Student: The target is a cupin from Enterobacterales, with this sequence: MYRDIYFFDGRSVIRNFQDEYDNLVTFGFMVKGKYRWLAETTEHFRIYSGEAYFIIEGKRTLVQSGDEIIVPKNLTFEVEVTEHLDYRCFYD

The starting binder is a nanobody, with this sequence: QVQLQESGGGLVQAGGSLRLSCAASGGTDSINPMAWFRQAPGKAREFAAGISGDGGYTDYEDSVKGRFTISRDNAKNTMYLQMNSLKPEDTAVYYCAADSYNIPYQFHRAELYDYWGKGTQVTVSS

In silico complex, binder last:
């Protein structure tokens, strides 16, 4: 069920859903650029299109279409987007 | 390297007003979010107000809502905090915070900001 859309300064957008079990699912988009986030819960990213580097605890990991990456809760992390990123995020 | 310089602090009687400024210089070619944090004597630093890079989204700590207004002038690379109806509990050092990365909405999280000003003292007498 669709819940919300959040538009941030024209560089990133998220659309939040609750699935049939009331779990939060985020459909997100980030244009090319550099972003910093805090994972308040463990975040499971699935990349549908684009290209970015996730920097998690100093480790730089390239992600592309079809890749998955997990950010542990309570960490700040950076996302350096090199091609506009379309992703889904699932939460623990 | 981003450098931040606060100004506009001082001594004011309860019920009065002050306007703080934070001039940003150096290091960034992107217009990124900025925030004000404050620290009273003997207390942890706390969020006061935050503003998105384009100025279109703001957030406030509940205790200052309706009394404080955050704004920015991107032509001058300057953020402002208009503080009205000041109370003695607003007495604190006020810090400007910024980052070289875009922080889309978690403005209240101090750990997301790498750059901090030296702070400006605000003292509200009863």
């Amino acid at each position: 069920m669709y819940r919300d859309i959040y538009f941030f300064d024209g560089r990133s957008v998220i659309r939040n859903f609750q699935d049939e079990y009331d779990n939060l699912v985020t459909f997100g988009f980030m244009v090319k650029g550099k972003y910093r986030w805090l994972a308040e819960t463990t975040e499971h990213f699935r990349i549908y299109s684009g290209e970015a580097y996730f920097i998690i605890e100093g480790k730089r990991t390239l992600v592309q279409s079809g890749d998955e990456i997990i950010v542990p809760k309570n960490l700040t992390f950076e996302v350096e987007v090199t091609e506009h990123l379309d992703y889904r995020c699932f939460y623990d | 390297q981003v450098q931040l310089q606060e100004s506009g602090g001082g001594l004011v009687q309860a019920g009065g007003s002050l306007r703080l400024s934070c001039a940003a210089s150096g290091g960034t070619d992107s217009i990124n979010p900025m925030a004000w944090f404050r620290q009273a004597p003997g207390k942890a630093r706390e969020f006061a107000a935050g503003i998105s890079g384009d100025g279109g989204y703001t957030d406030y700590e509940d205790s200052v809502k309706g009394r404080f207004t955050i704004s920015r002038d991107n032509a001058k690379n300057t953020m402002y905090l208009q503080m009205n109806s000041l109370k003695p509990e607003d007495t604190a050092v006020y810090y400007c915070a910024a980052d070289s990365y875009n922080i889309p909405y978690q403005f209240h999280r101090a750990e997301l900001y790498d750059y901090w000003g030296k702070g400006t003292q605000v003292t509200v007498s009863s």

Where do they meet?

Tutor: Mostly along target strand K34 to L38, with T76, E78 and E80 alongside and loop residues F8, D9, R11 and E40 nearby. The binder's CDR3 loop makes most of the contacts. Numbering runs sequentially along each chain, without an antibody scheme. Every structure and ranking here comes from computer prediction, with nothing measured in a lab.

Student: Each candidate is compared with the parent, the best design so far. What happens with Y to S at position 101 and Y to R at position 105?

Tutor: The candidate ranks far lower. In the parent, binder Y101 lies against target K34, Y35, R36 and E78 and hydrogen bonds to E80, while binder Y105 meets target F8 and W37. The candidate has no reliable placement. Losing two broad rings may explain that, but their effects can't be separated.

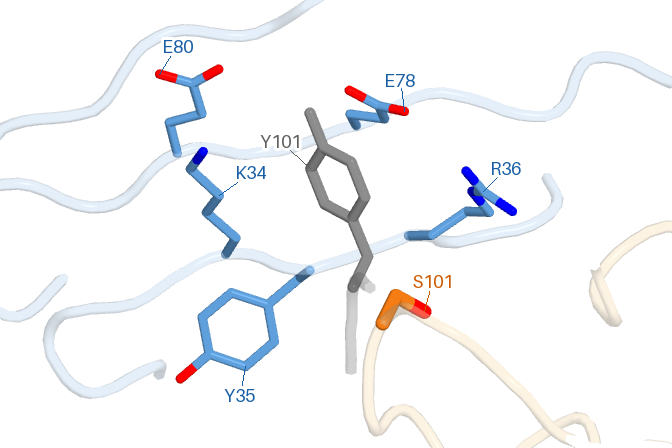
Y to S at position 101 near target K34, Y35, R36, E78 and E80, with the old side chain gray, the new one orange and target residues blue. Each close-up shows one of several predicted models, with close polar atoms joined by dashes; the text follows the consensus of the predictions, so the two can differ.

Student: What about P to I at position 104 with Q to M at position 106?

Tutor: This also ranks far lower, and its binding mode is uncertain. Binder P104 rests on target F8 and W37, and binder Q106 hydrogen bonds to the backbone of target L38. Methionine lacks glutamine's amide, and removing proline may loosen the loop.

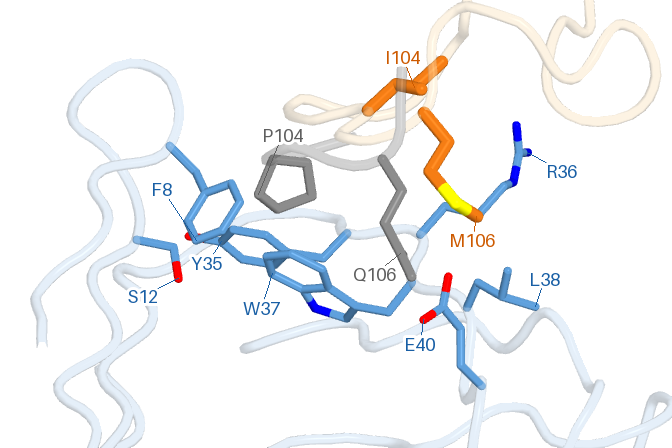
P to I at position 104 and Q to M at position 106, near target F8, W37 and L38.

Student: And I to D at position 31 with N to W at position 102?

Tutor: It ranks lower, with no dependable structure. The parent's I31 backbone bonds to target R11, and its N102 backbone pairs with those of target K34 and R36. Such pairing needs a close approach, which a bulky tryptophan could hinder, though the aspartate may contribute too.

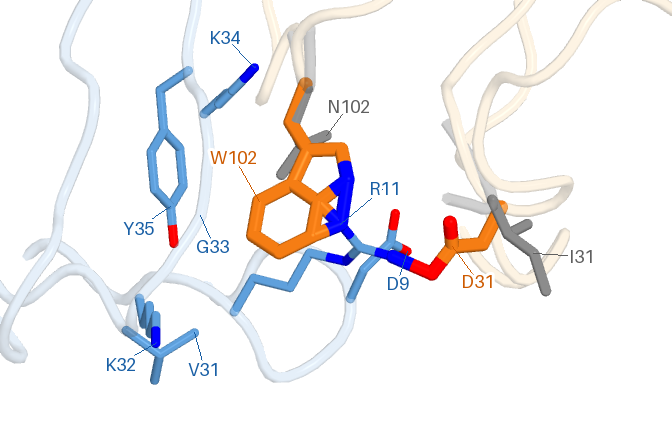
I to D at position 31 and N to W at position 102, near target R11, K34 and Y35.

Student: How does D to Y at position 99 fare with I to L at position 103?

Tutor: Far below the parent. Binder D99 forms a salt bridge with target R36, which binder I103 only grazes. The new contacts can't be trusted, but removing a charge looks more disruptive than reshaping a hydrocarbon side chain.

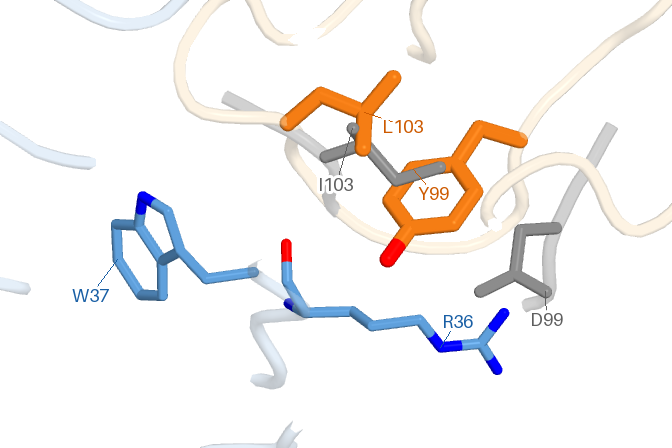
D to Y at position 99 and I to L at position 103, near target R36 and W37.

Student: What does P to V at position 104 do?

Tutor: It lowers the rank. Proline touches target F8 and W37, whereas valine keeps only F8. Binder S52, G53 and D54 gain hydrogen bonds to target D9, but these apparently don't compensate for losing the W37 contact or proline's rigidity.

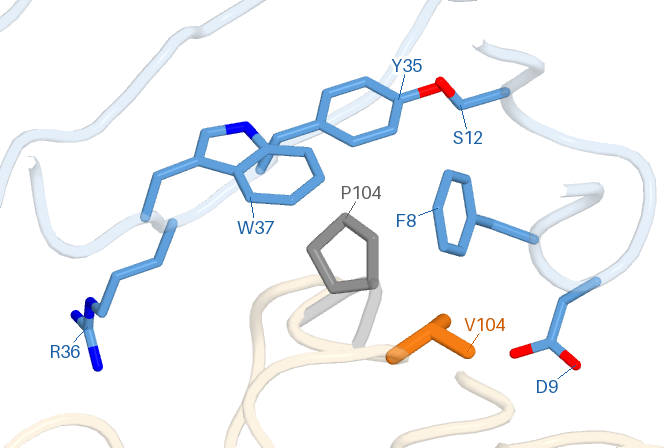
P to V at position 104, near target F8, D9 and W37.

Student: And N to P at position 102?

Tutor: That ranks far lower, and the binder can't be placed confidently. Proline has no backbone NH and restricts the chain's shape, so it probably disrupts the pairing of binder N102 with target K34 and R36.

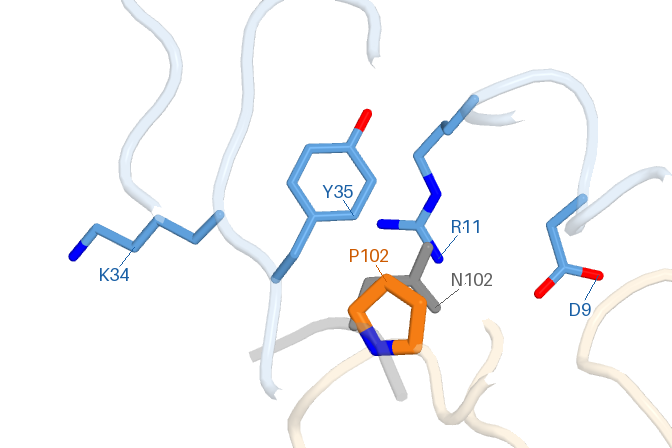
N to P at position 102, near target R11, K34 and Y35.

Student: What about G to Y at position 53, in CDR2?

Tutor: It ranks about level, so the parent stays. Both residues only skim target D9, suggesting the ring finds little to do. Binder D54 also comes close to the like charge of that aspartate.

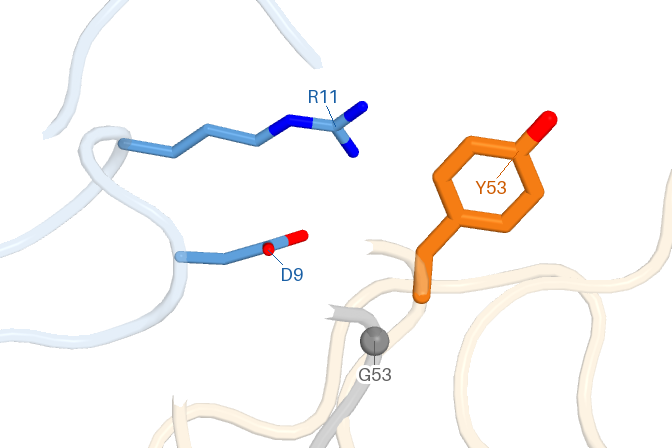
G to Y at position 53, near target D9 and R11.

Student: Suppose N to W at position 102 comes with Q to N at position 106?

Tutor: The pair ranks lower and gives no clear binding geometry. Tryptophan may crowd the spot where binder N102 meets target R11 and Y35. At binder position 106, asparagine keeps the amide but is a carbon shorter, so it may miss the backbone of target L38.

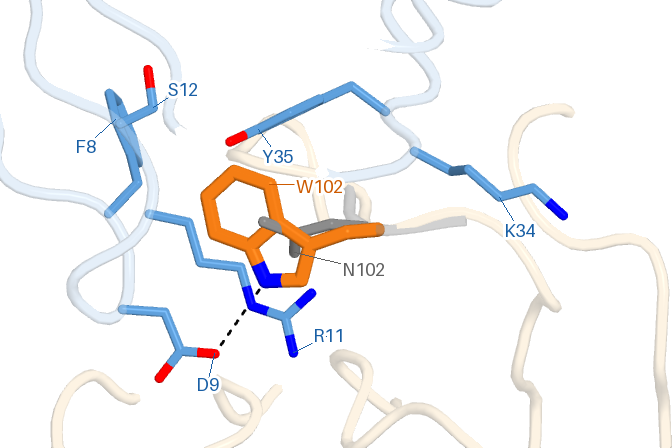
N to W at position 102, near target D9, R11, K34 and Y35.

Student: What comes of L to I at position 112?

Tutor: A lower rank. Isoleucine keeps the backbone hydrogen bond to target R36 and still touches R36, W37 and T76, but loses L38. Branching nearer the backbone seems to fit this surface less well.

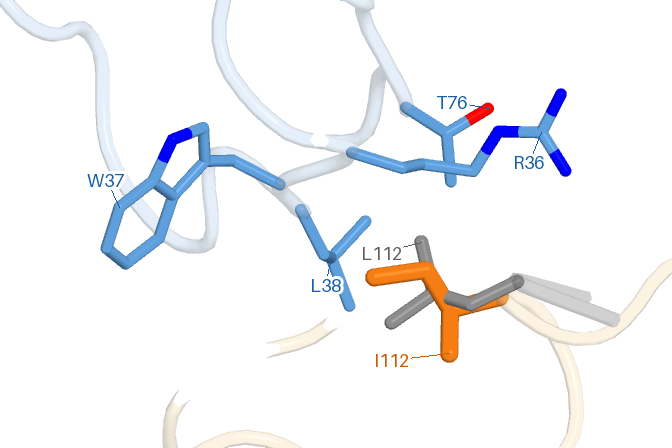
L to I at position 112, near target R36, W37, L38 and T76.

Student: And D to W at position 99?

Tutor: It ranks far lower, without a trustworthy placement. Like tyrosine earlier, tryptophan replaces the salt bridge to target R36 with a large neutral ring. Lost charge, added bulk or both could be responsible.

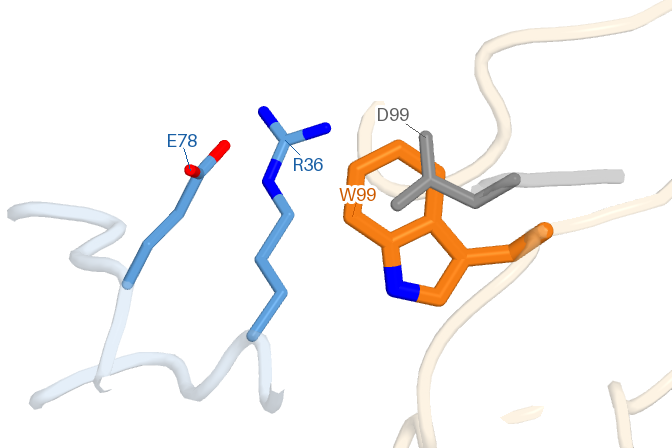
D to W at position 99, near target R36 and E78.

Student: How about Y to R at position 101 with E to V at position 111?

Tutor: This candidate falls far below the parent, and its contacts are unresolved. Binder Y101 lies against target K34 and R36, where arginine would bring another positive charge. Binder E111 touches target T76, so that swap may matter too.

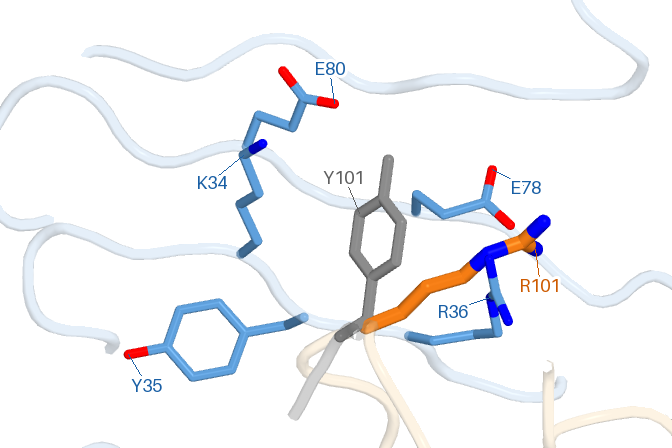
Y to R at position 101, laid onto the parent's pose near target K34, R36, E78 and E80.

Student: What about P to V at position 104 with Y to D at position 105?

Tutor: It ranks higher and becomes the parent. Both old residues touch target F8 and W37. Now valine nestles against target S12, Y35 and W37, and aspartate touches target F7. Binder N102 gains a hydrogen bond to the backbone of target K34, while binder D54 eases off target D9. Valine alone ranks lower, so the aspartate makes the difference in this pairing, perhaps because removing the ring lets valine settle differently.

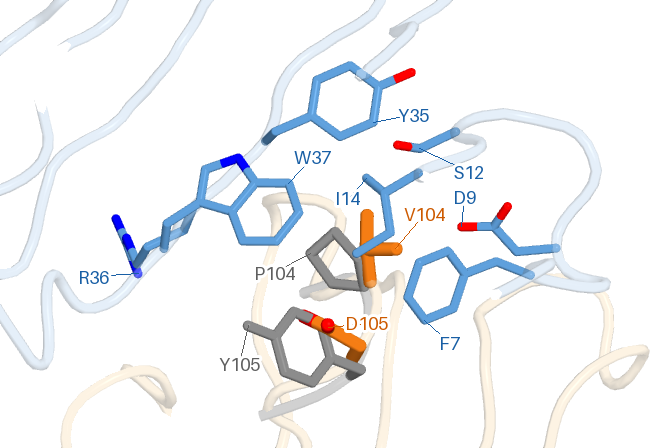
P to V at position 104 and Y to D at position 105, near target F7, S12, Y35 and W37.

Student: And S to Y at position 52 with D to Y at position 54?

Tutor: That ranks lower than the new parent. The old residues hardly reach target D9. Binder Y52 now leans on it, and binder Y54 and N102 hydrogen bond to target R11. These added contacts don't explain the drop.

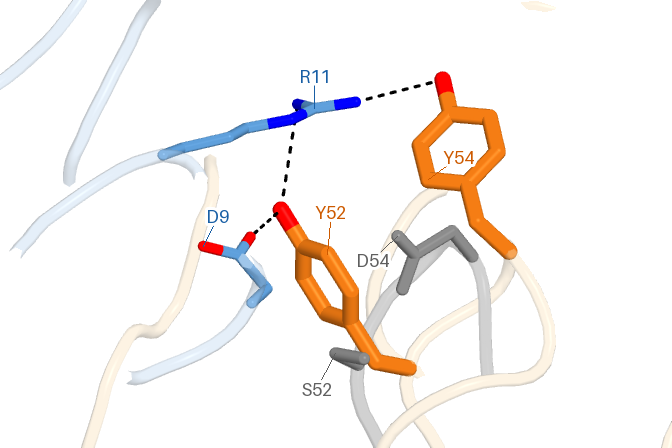
S to Y at position 52 and D to Y at position 54, near target D9 and R11.

Student: What happens with Q to E at position 106 and L to I at position 112?

Tutor: The rank is far lower, and no convincing complex emerges. Both parent residues touch target L38. Glutamate can't donate a hydrogen bond to that backbone as glutamine can, and target E40 may repel it. The isoleucine already ranks lower alone in the starting design, so both may contribute.

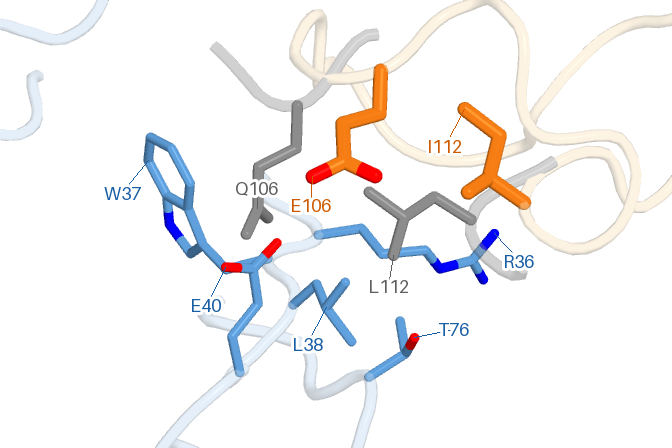
Q to E at position 106 and L to I at position 112, near target R36, L38 and E40.

Student: How does A to L at position 110 do with D to S at position 114?

Tutor: It ranks higher, and both swaps carry forward. Neither residue at binder position 110 holds a lasting contact. Serine gives up the salt bridge from binder D114 to target R36 and merely brushes that arginine. Elsewhere, binder D54 returns to target D9 and binder D105 leaves target F7. The contacts don't account for the gain, but this salt bridge appears dispensable.

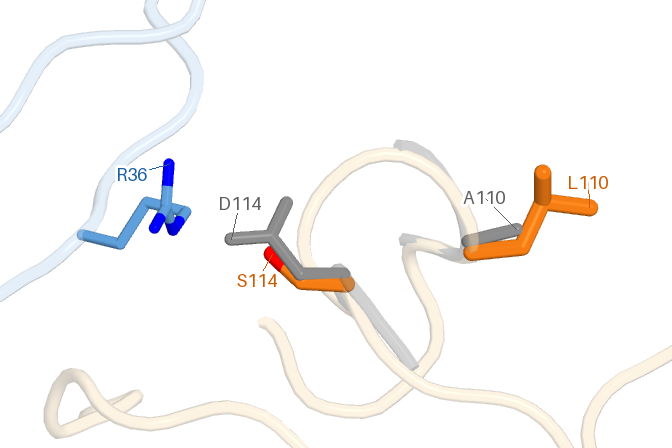
A to L at position 110 and D to S at position 114, shown with target R36.

Student: And N to D at position 32, in CDR1?

Tutor: This ranks higher and becomes the parent. Asparagine has no consistent partner, whereas aspartate forms a salt bridge with target R11, which seems to outweigh the nearby negative charge of target D9. Binder Y57 and N102 gain contacts with D9 as binder D54 withdraws, and binder D105 hydrogen bonds to target W37. Binder D99 sits less snugly on target R36 but keeps its salt bridge.

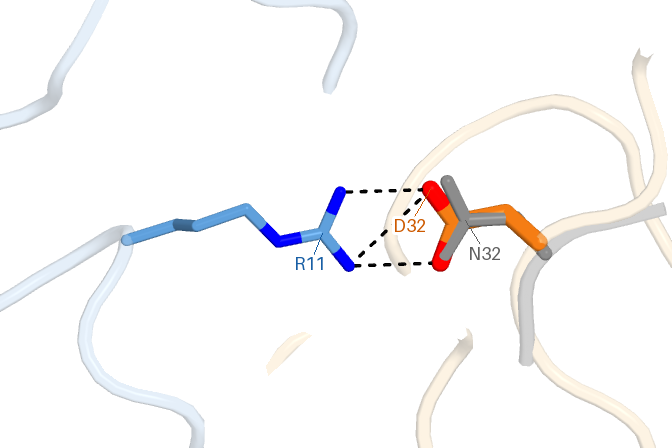
N to D at position 32, near target R11.

Student: What about S to D at position 52 with Y to R at position 57?

Tutor: The candidate ranks far lower. In the parent, binder S52 touches target D9, and binder Y57 covers target F8 and D9. The new aspartate scarcely reaches target D9 or R11, and arginine shifts to target F7. Binder L112 also loses its backbone bond to target R36. Charge repulsion and the missing ring may together unseat this edge.

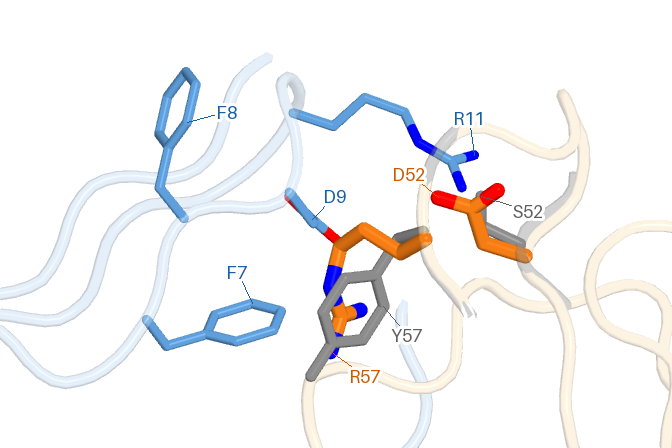
S to D at position 52 and Y to R at position 57, near target F7, F8, D9 and R11.

Student: And D to E at position 99 with N to L at position 102?

Tutor: Far lower again. Glutamate touches target R36 but loses the salt bridge, suggesting that length matters as well as charge. Leucine preserves the backbone pairing with target K34 and R36 but can't make asparagine's hydrogen bond to target D9. Binder D105 and Q106 also lose contacts with target W37, although Q106 gains a bond to target E40. Neither swap can be singled out.

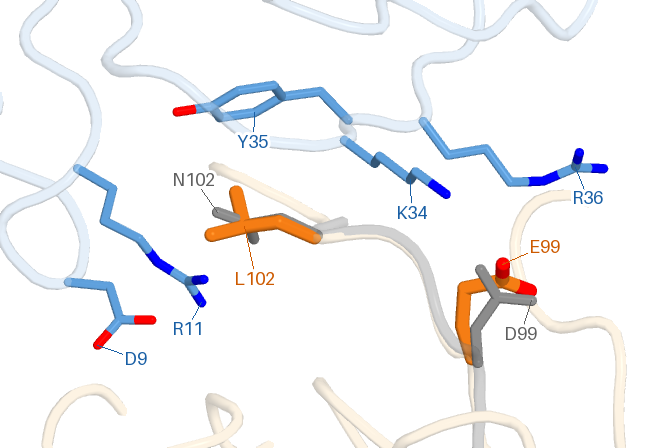
D to E at position 99 and N to L at position 102, near target D9, K34 and R36.

Student: What does Y to N at position 57 do?

Tutor: It ranks lower. Tyrosine lies across target F8 and D9, which the smaller asparagine only grazes. Hydrogen bonds from binder N102 to target D9 and binder D105 to target W37 disappear, though binder S114 gains one to target R36. The ring may help hold the neighbouring contacts in place.

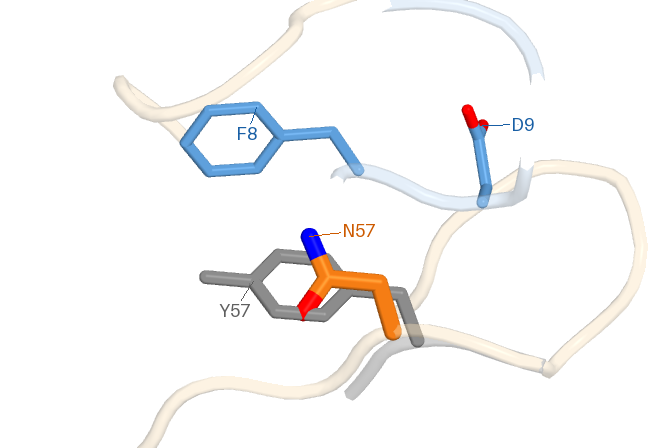
Y to N at position 57, near target F8 and D9.

Student: Which design is best overall?

Tutor: The one carrying N to D at position 32, P to V at position 104, Y to D at position 105, A to L at position 110 and D to S at position 114. It ranks far higher than the start, and its interface is predicted with confidence.

Its sequence is: QVQLQESGGGLVQAGGSLRLSCAASGGTDSIDPMAWFRQAPGKAREFAAGISGDGGYTDYEDSVKGRFTISRDNAKNTMYLQMNSLKPEDTAVYYCAADSYNIVDQFHRLELYSYWGKGTQVTVSS

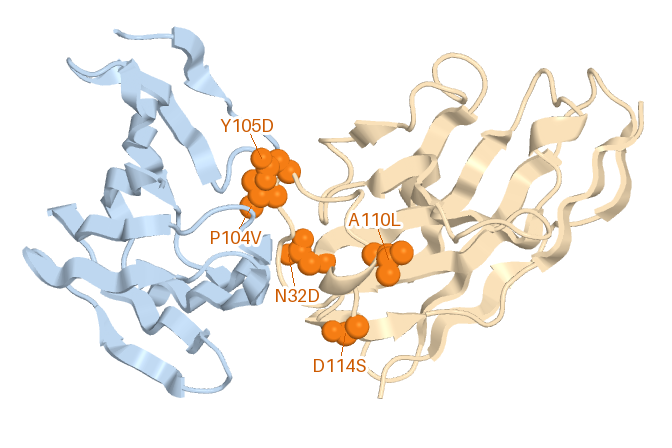
The final complex, with the target pale blue, the binder pale orange and side chains that differ from the start as orange spheres.

Student: So what does this target want from a binder?

Tutor: The predictions favor a CDR3 fitted closely along target K34 to L38. On the binder, that means a short acid at 99 for target R36, a tyrosine at 101 reaching target E80, and an asparagine at 102 whose backbone pairs with the strand. Binder Q106 supplies an amide for the backbone of target L38, and leucine is preferred to isoleucine at 112. Binder R109 pairs with target E40, though no swap tests it.

They also favor valine at binder position 104 against the target's aromatic residues when aspartate accompanies it at 105, an acid at 32 for target R11, and a ring at 57 over target F8 and D9. Leucine at 110 and serine at 114 are supported only as a pair.

They disfavor bulky rings at binder position 99 and proline at 102. Less certainly, since the evidence comes from paired swaps, they disfavor replacing the ring at 101, large hydrophobic residues at 102, and giving up glutamine at 106 or serine at 52.